Our target is a DUF2147 domain-containing protein from Cytophagales, and the sequence shown may be only one domain of it.

Target sequence: MKYLLLSALLLLLAVRPATAQTPPLGVWADDSGDSHIELYRCGEQLCGRLVWLRNPADANGKPRLDVKHPSPERHTQPLLSLTVLQNLRYNAETDRWEDGEIYDPENGRTYSCYVAAAGKDRLEVKGYIGFSLIGKAHYWQRVK

Starting binder, a minibinder of 63 residues: STELEKQRERDKKKIPTLYQQREKLLIEKEQNKDDPDDQEEIDEFLFQIHEFKKMLYARLAAQ

Co-folded model of the target and the binder:
Amino acid sequence: MKYLLLSALLLLLAVRPATAQTPPLGVWADDSGDSHIELYRCGEQLCGRLVWLRNPADANGKPRLDVKHPSPERHTQPLLSLTVLQNLRYNAETDRWEDGEIYDPENGRTYSCYVAAAGKDRLEVKGYIGFSLIGKAHYWQRVK
Amino acid sequence: STELEKQRERDKKKIPTLYQQREKLLIEKEQNKDDPDDQEEIDEFLFQIHEFKKMLYARLAAQ
């Protein structure tokens, strides 16, 4: 059946694998050098958690806590292992992991976020409000 | 519609959102006036909103 083989071939050629750029999994240093963030898959999404802090203790020698968060019940949460990136989904049109959120425990604010490759072993991580043009880009380096 | 008309419509639709974002930031700025690092960050976002509005209005005026 000549037409069945042609249809199967066209279907295979029309169904591109949903190959994103390789997800930026692993451990990344933020541009200040004060923290490392582990990026990992959380279902089909990309998530991130704090895995290292240059200064892991507060002034009293105790683990630093999430004391800037707007919800007081969060003020007993340690910063280490805190989820700081979530809900990122790959968009093939932009080649970005986007429409997610980044939480900054230094000011207690949550921003919309995208993550994109910015060269070998380098990421652009942009926190923004509303349109992605309105925000601040950070550049992270791979640790491992 | 033409490509220029489609771009004009996209630009026009962004303007109300920018006004809403500006208003929200001004409210937050007043609420957090005792935090100087937060004030500086809000001012940077307000400046970026202003610049984006200027670009949209300039593009709309150029036709």
């Amino acid at each position: 059946m000549k037409y069945l083989l042609l249809s199967a071939l066209l279907l295979l050629l029309a169904v591109r694998p949903a190959t994103a750029q390789t997800p930026p999994l692993g451990v990344w240093a933020d541009d200040s050098g004060d923290s490392h963030i582990e990026l990992y898959r959380c279902g089909e999404q990309l998530c991130g958690r704090l895995v290292w802090l240059r200064n892991p203790a507060d002034a009293n020698g105790k683990p630093r806590l999430d004391v800037k968060h707007p919800s007081p019940e969060r003020h007993t949460q340690p910063l280490l292992s805190l989820t700081v990136l979530q809900n990122l989904r790959y968009n093939a049109e932009t080649d970005r992991w986007e429409d997610g959120e980044i939480y900054d425990p230094e000011n207690g604010r949550t921003y919309s976020c995208y993550v994109a490759a910015a060269g070998k072993d380098r990421l652009e991580v942009k926190g923004y409000i509303g349109f992605s043009l309105i925000g601040k880009a950070h550049y992270w380096q791979r640790v491992k | 519609s033409t490509e220029l008309e489609k771009q004009r419509e996209r630009d026009k639709k962004k303007i109300p959102t920018l006004y809403q974002q500006r208003e929200k930031l001004l409210i937050e700025k007043e609420q957090n006036k005792d935090d100087p690092d937060d004030q500086e960050e809000i001012d940077e976002f307000l400046f970026q909103i202003h610049e984006f509005k200027k670009m949209l209005y300039a593009r709309l005026a150029a036709q």

Everything said here about structure and binding comes from computer prediction; none of it has been measured at the bench.

Let's look at the site first. On the target, Arg109, Tyr111 and Gly135 sit in strands, while Asn107, Ile129, Phe131, Leu133 and Ile134 sit in loops. So we have a greasy patch with a positive charge, Arg109, at one side of the chemistry.

The binder meets this patch with two helices. From helix 1, Lys14, Thr17 and Leu18 rest against Phe131, Leu25 covers Ile129, and Glu28 forms a salt bridge with Arg109. From helix 2, Asp38 and Glu41 also form salt bridges with Arg109, and Glu41 hydrogen-bonds to Asn107 and Tyr111 as well as packing on Tyr111. Phe45 lies against Tyr111, Ile129 and Gly135. Gln48 packs on Ile134 and hydrogen-bonds to the backbone of Gly135, Ile49 packs on Ile134, and Phe52 covers Phe131, Leu133 and Ile134.

That starting design is our first baseline. Each variant is compared with the baseline of the moment, and replaces it only if it is predicted to do better. As each set of edits comes up, try guessing the result.

## Variant 1: Q21E, F45W, F52Q

The sequence containing Q21E, F45W and F52Q is predicted to bind the target far more loosely, so the baseline stays.

In the baseline, binder Gln21 has only marginal contact with Ile129 and Gly130, whereas Phe45 and Phe52 are both buried against the greasy patch. For the variant, the prediction does not settle on a reliable pose, so there are no new contacts to read. One likely contributor is F52Q, which offers a polar amide to Phe131, Leu133 and Ile134, but three edits arrive together and none can be blamed alone.

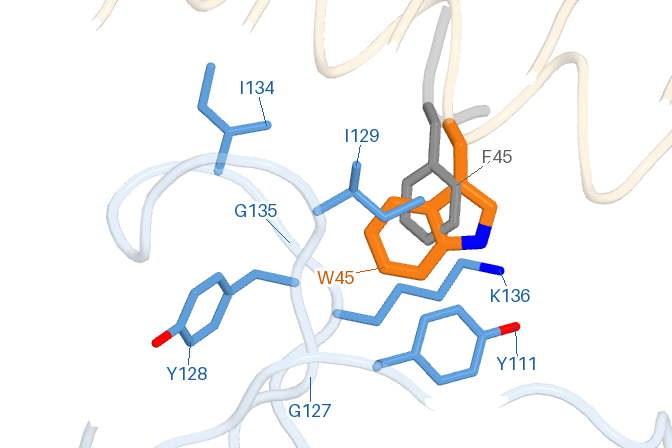
F45W on the binder, with the old side chain in gray, the new one in orange and target residues including Tyr111, Ile129 and Gly135 in blue. The close-ups each come from a single predicted structure, whose polar contacts are dashed; some don't hold up in repeat predictions, and the text doesn't count them.

## Variant 2: F45I

Carrying F45I, the binder is expected to attach to the target less firmly. The baseline stays.

This one is a single edit, so position 45 can be read by itself. Phe45, on helix 2, packs on the target's Tyr111, Ile129 and Gly135. Isoleucine is still greasy, but it is smaller and has no aromatic ring, and no dependable pose comes out for it. The inference is that this pocket needs the size or the flat face of the ring, and not just any hydrophobic side chain.

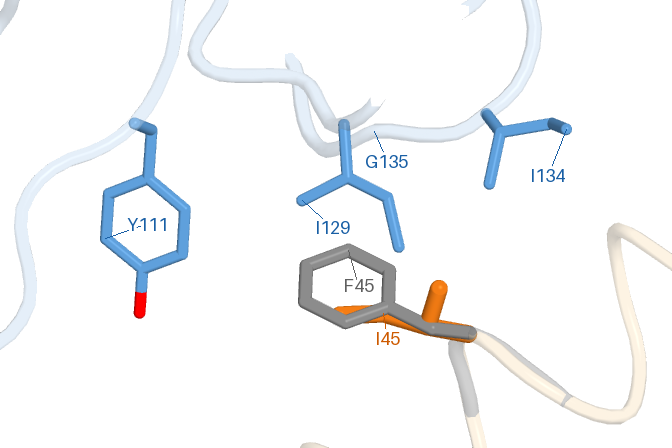
F45I, laid onto the earlier design's pose, beside target residues Tyr111, Ile129, Ile134 and Gly135.

## Variant 3: L18I, L25I

With L18I and L25I, this binder is predicted to grip the target far worse. The baseline stays.

Both leucines are on helix 1, Leu18 against Phe131 and Leu25 against Ile129. Leucine and isoleucine are equally greasy and the same size; only the branching differs. So lost hydrophobicity is a poor explanation, and shape is a more plausible one. With no trustworthy pose for the variant, we can't see which of the two positions matters.

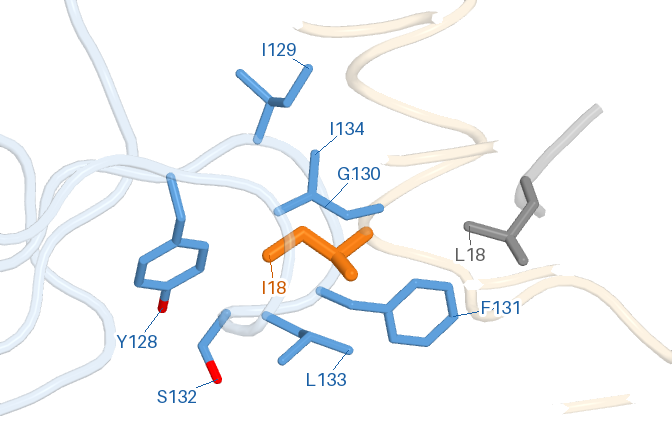
L18I, laid onto the earlier design's pose, beside target residues including Ile129, Phe131 and Ile134.

## Variant 4: L18V

The sequence containing L18V is predicted to bind the target with about the same tightness. The edit is not carried forward.

Valine is a little smaller than leucine, yet Val18 still packs on the target's Phe131, just as Leu18 does. The contact that position 18 supplies is kept, which fits the flat result.

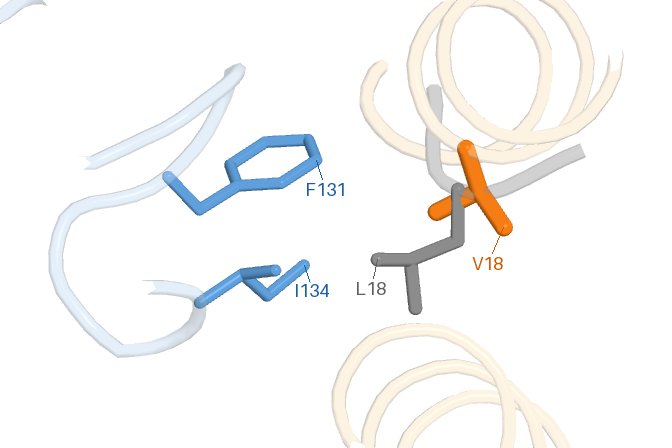
L18V on helix 1 of the binder, beside target residues Phe131 and Ile134.

## Variant 5: L18I

Carrying L18I, the binder is expected to attach to the target with about equal firmness. Again the baseline stays.

Here the contact with Phe131 does thin out, to little more than a touch, and the prediction hardly changes. Position 18 seems to have some slack. This also sheds light on the earlier double edit: L18I is tolerated alone, so suspicion shifts to L25I, or to the two isoleucines acting together.

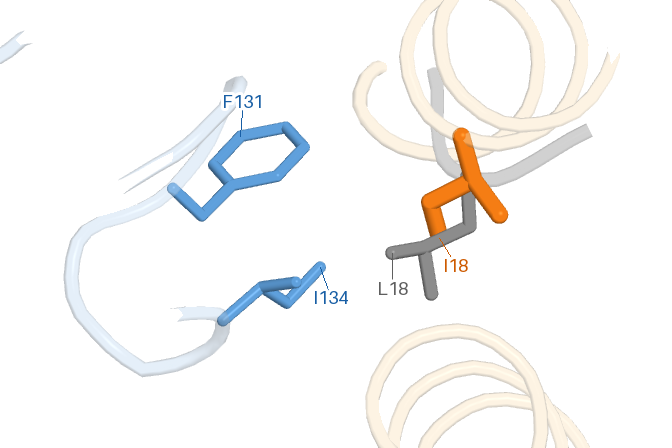
L18I on its own, beside target residues Phe131 and Ile134.

## Variant 6: D38N, E41P, F52W

With D38N, E41P and F52W, this binder is predicted to grip the target far worse. The baseline stays.

Asp38 and Glu41 both hold the target's Arg109 through salt bridges, and Glu41 also serves Asn107 and Tyr111. Asparagine and proline carry no charge, so neither can replace those bridges, and proline is a well-known disruptor of helices. That is probably enough to do harm, though the share due to each edit, F52W included, stays unknown. No reliable pose is predicted.

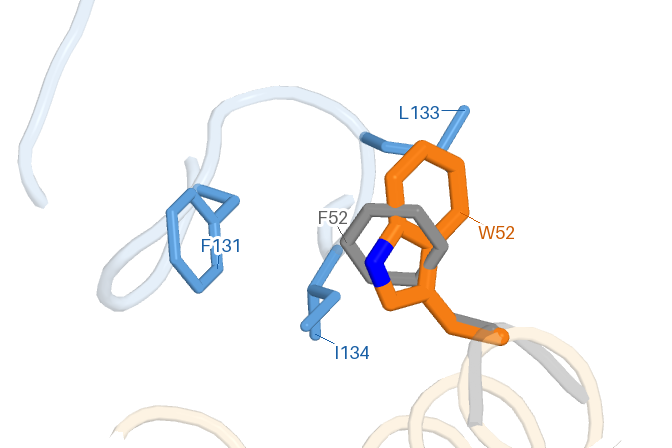
F52W, laid onto the earlier design's pose, beside target residues Phe131, Leu133 and Ile134.

## Variant 7: D38W

The sequence containing D38W is predicted to bind the target far more tightly. It becomes the new baseline, so Trp38 is carried forward.

The edit gives up a salt bridge between Asp38 and the target's Arg109. In exchange, Trp38 packs on Arg109, Tyr111 and Ile129 together. The binder also shifts: Lys14 and Leu18 move from Phe131 to Leu133, Thr17 picks up Leu133, and Glu28 loses its salt bridge with Arg109. So two charge pairs go, and the prediction still improves greatly. The likely reason is that a large aromatic side chain covers much more of this surface than a small acid can.

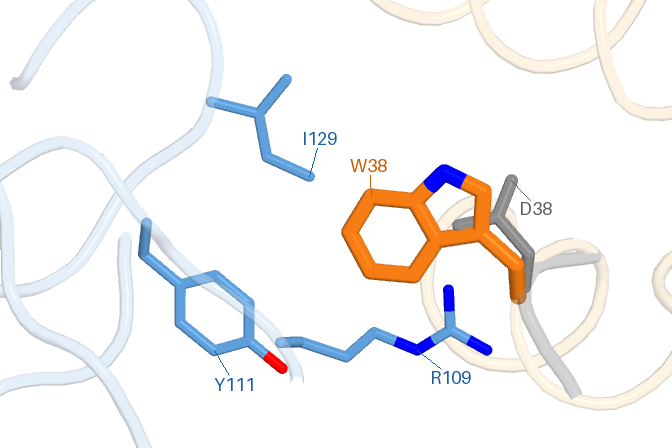
D38W, with the old binder laid onto the new pose, beside target residues Arg109, Tyr111 and Ile129.

## Variant 8: K24S, F45G, F52R

Carrying K24S, F45G and F52R, the binder is expected to attach to the target far less firmly. The baseline, with Trp38, stays.

In this baseline Lys24 packs on Gly130, Phe45 on Ile129 and Gly135, and Phe52 on Leu133 and Ile134. Glycine has no side chain to fill the place of Phe45, and arginine sets a charge against two greasy residues. Either could plausibly hurt, but the edits come as a set, and the variant has no dependable pose.

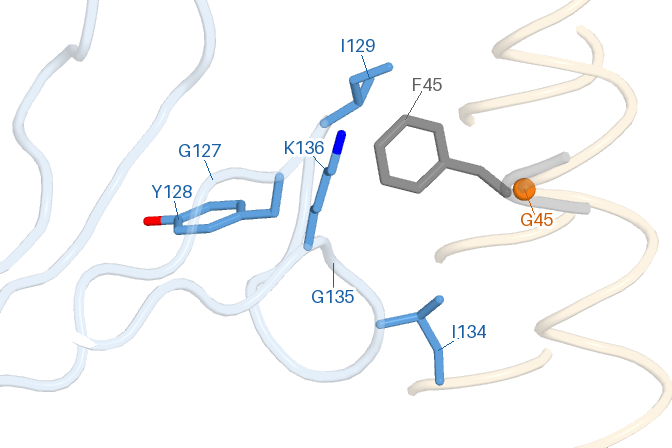
F45G, laid onto the earlier design's pose, beside target residues including Ile129, Ile134 and Gly135.

## Variant 9: Q21L, F52M

With Q21L and F52M, this binder is predicted to grip the target better. Both edits are carried forward, alongside Trp38.

Before the change, the side chain of Gln21 hydrogen-bonds to the backbone of Ile129, Phe131 and Ile134, and packs on the last two. Leu21 gives up those hydrogen bonds and packs on Ile129. Met52 keeps Leu133 and Ile134 and adds Phe131. The pose moves again: Lys14 and Leu18 return to Phe131, Glu28 regains its salt bridge with Arg109, and the helix 1 contacts with Leu133 disappear. Greasy side chains facing a greasy patch are a reasonable explanation, but the gain belongs to the pair.

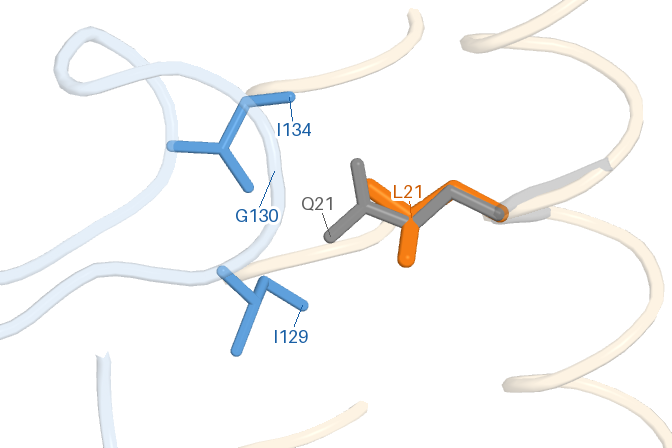
Q21L, with the old binder laid onto the new pose, beside target residues Ile129, Gly130 and Ile134.

## Variant 10: L21A, E41Q

The sequence containing L21A and E41Q is predicted to bind the target far more loosely. The baseline stays.

Ala21 is too short to keep the contact with Ile129 and sits against Gly130 instead. Gln41 loses the hydrogen bond to Tyr111 and keeps only a faint contact there. Elsewhere, Met52 leaves Phe131 and Met55 leaves Leu133. There are gains too, with Lys14 on Leu133, Leu18 on Ile134, and a hydrogen bond from Asn32 to Arg109, but they don't appear to compensate. Which edit costs more can't be told.

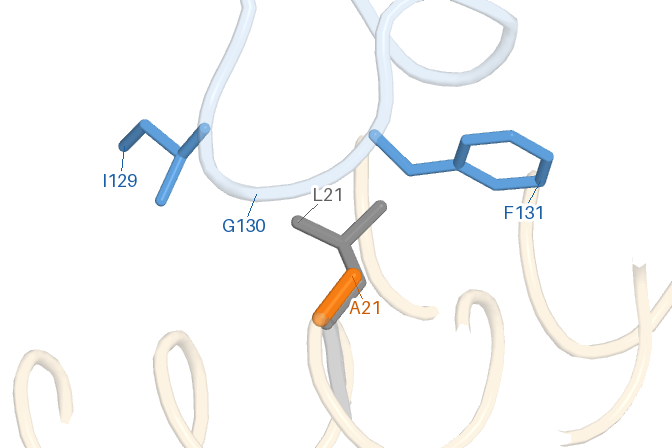
L21A, with the old binder laid onto the new pose, beside target residues Ile129, Gly130 and Phe131.

## Variant 11: K14S, D37K, K53A

Carrying K14S, D37K and K53A, the binder is expected to attach to the target more firmly. All three edits join the baseline.

The contacts don't tell us why. Ser14 packs on Phe131, as Lys14 does, and positions 37 and 53 have no steady contact with the target before or after. The improvement is best left as a property of the set.

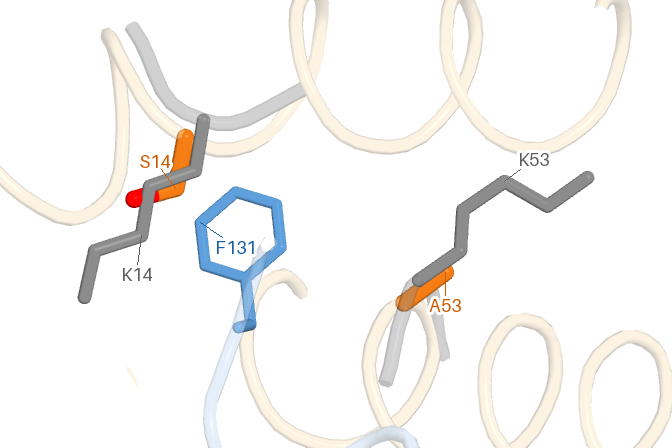
K14S and K53A on the binder, with target residue Phe131.

## Variant 12: L21S, W38Q

With L21S and W38Q, this binder is predicted to grip the target far worse. The baseline stays.

In the current pose Leu21 packs on Ile129 and Trp38 on Arg109. Both are replaced by smaller, polar side chains, and the prediction no longer gives a reliable pose. Loss of greasy and aromatic surface is the likely cause, with the blame shared between the two.

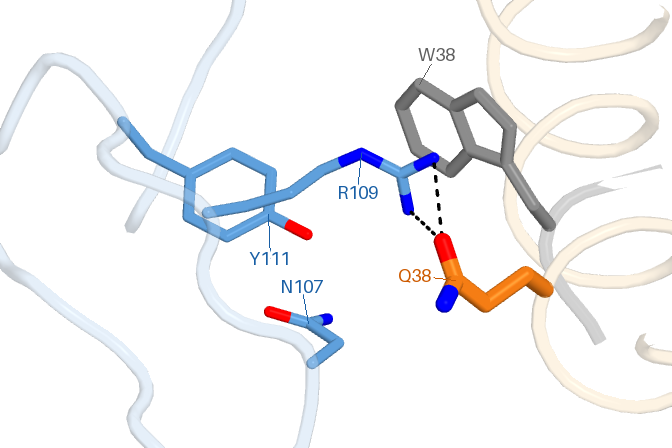
W38Q on helix 2 of the binder, beside target residues Asn107, Arg109 and Tyr111.

## Variant 13: H50K

The sequence containing H50K is predicted to bind the target with about the same tightness. The edit is not carried forward.

His50 has no steady contact with the target, and neither does Lys50. Leu21 gains a contact with Ile134, with no visible benefit. A position facing away from the target is a natural place for an edit to pass unnoticed.

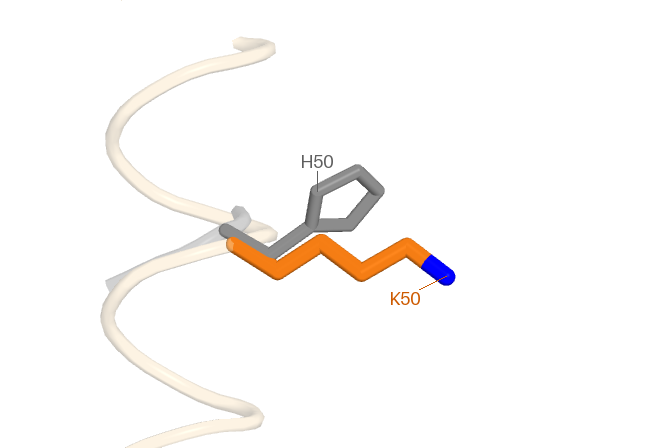
H50K on the binder, where no target residue is close enough to be drawn.

## Variant 14: W38F, E41D, Q48A

Carrying W38F, E41D and Q48A, the binder is expected to attach to the target far less firmly. The baseline stays.

Phe38 still packs on Arg109. Asp41, one carbon shorter than glutamate, loses Tyr111 and forms a salt bridge with Lys136 instead, while Glu44 also comes to rest on Lys136. Ala48 keeps its packing on Ile134 but has no side-chain group to hydrogen-bond to the backbone of Gly135. The lost polar contacts probably matter, though the smaller ring at 38 may contribute too.

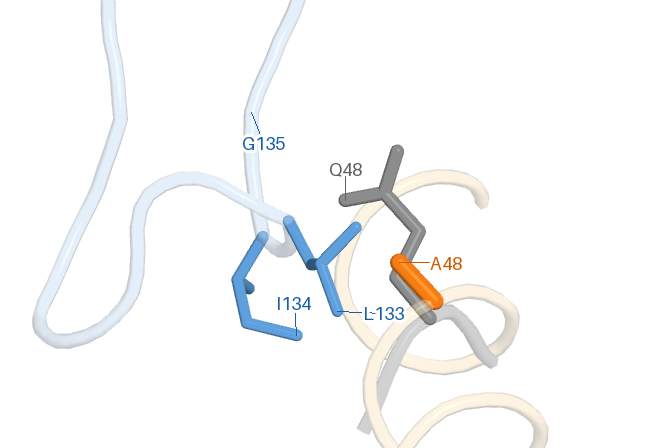
Q48A on helix 2 of the binder, beside target residues Leu133, Ile134 and Gly135.

## Variant 15: E41N, F45Y, M52K

With E41N, F45Y and M52K, this binder is predicted to grip the target far worse. The baseline stays.

Glu41 serves Tyr111, Phe45 now packs on Ile129, Ile134 and Gly135, and Met52 covers Phe131, Leu133 and Ile134. M52K puts a charge into that greasy contact, a likely problem. F45Y keeps the ring and adds only a hydroxyl, so its part is harder to judge, and no dependable pose helps us.

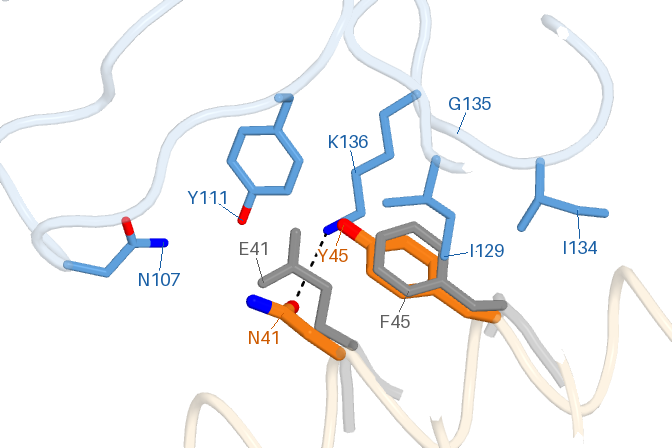
F45Y and E41N on the binder, beside target residues including Asn107, Tyr111, Ile129 and Gly135.

## Variant 16: L21V, I49A

The sequence containing L21V and I49A is predicted to bind the target far more loosely. The baseline stays.

Val21 still packs on Ile129, but Ala49 is left with only a slight contact to Ile134, and Met55 loses Leu133. Asp35 gains a salt bridge with Arg109, and Trp38 gains Tyr111, without rescuing the prediction. Lost greasy contact from the smaller side chains is the likely reason, with I49A the more visible loss.

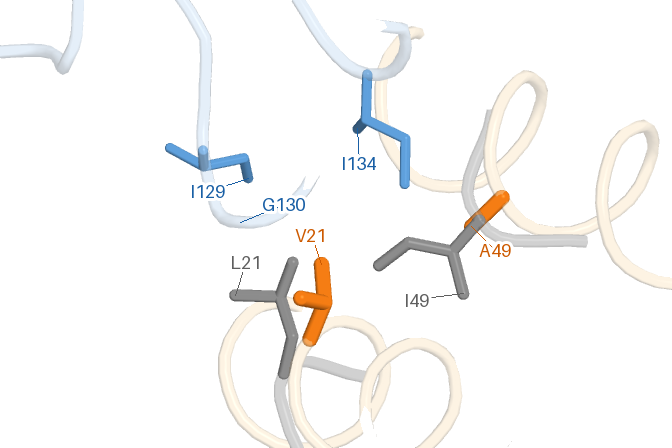
L21V and I49A on the binder, beside target residues Ile129, Gly130 and Ile134.

## Variant 17: L4A

Carrying L4A, the binder is expected to attach to the target with about equal firmness. The edit is not carried forward.

Leu4, near the start of helix 1, has no steady contact with the target, and nor does Ala4. With nothing at the interface to lose, the flat result is easy to accept.

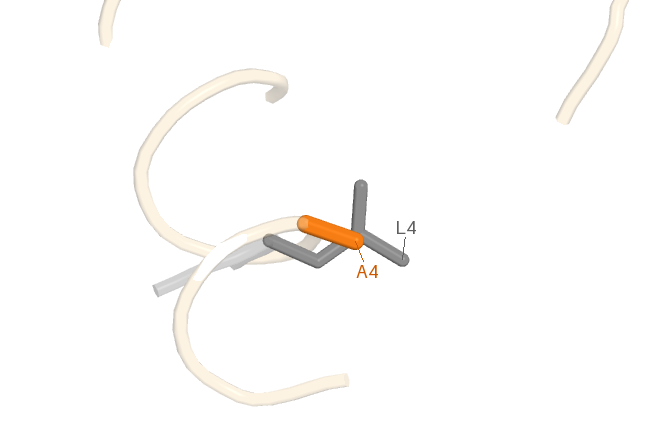
L4A on the binder, where no target residue is close enough to be drawn.

## The best design

The best design is the baseline set by K14S, D37K and K53A, which also carries D38W, Q21L and F52M. It is predicted to bind far more tightly than the starting design, with a confidently modelled interface.

Final binder: STELEKQRERDKKSIPTLYQLREKLLIEKEQNKDDPKWQEEIDEFLFQIHEMAKMLYARLAAQ

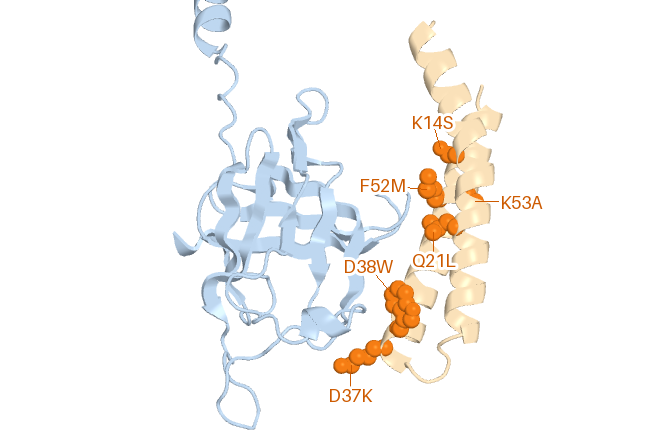
The whole final complex, with the target in pale blue, the binder in pale orange and the side chains that differ from the start as orange spheres.

## What this target wants from a binder

The predictions favor a broad greasy and aromatic surface, with a few well-placed polar groups.

At position 38, they favor tryptophan against Arg109. It beats aspartate by itself, while glutamine and phenylalanine appear only in sets that fare far worse. At 45, keep phenylalanine: isoleucine alone is worse, and tryptophan, glycine and tyrosine all sit in losing sets. At 52, methionine suits Phe131, Leu133 and Ile134; avoid polar or charged replacements, though none is tested alone.

On helix 1, leucine at 21 belongs to an improving pair, and alanine, serine and valine there all come in losing ones. Position 18 tolerates valine or isoleucine. Leucine at 25 is the cautious choice.

Glutamate at 41 looks worth keeping for Tyr111, since every set that changes it does far worse, but it is never isolated. The same caution covers Gln48, which reaches the backbone of Gly135, and Ile49, which packs on Ile134. Positions 4 and 50, away from the target, look free to vary, at least for the edits seen here.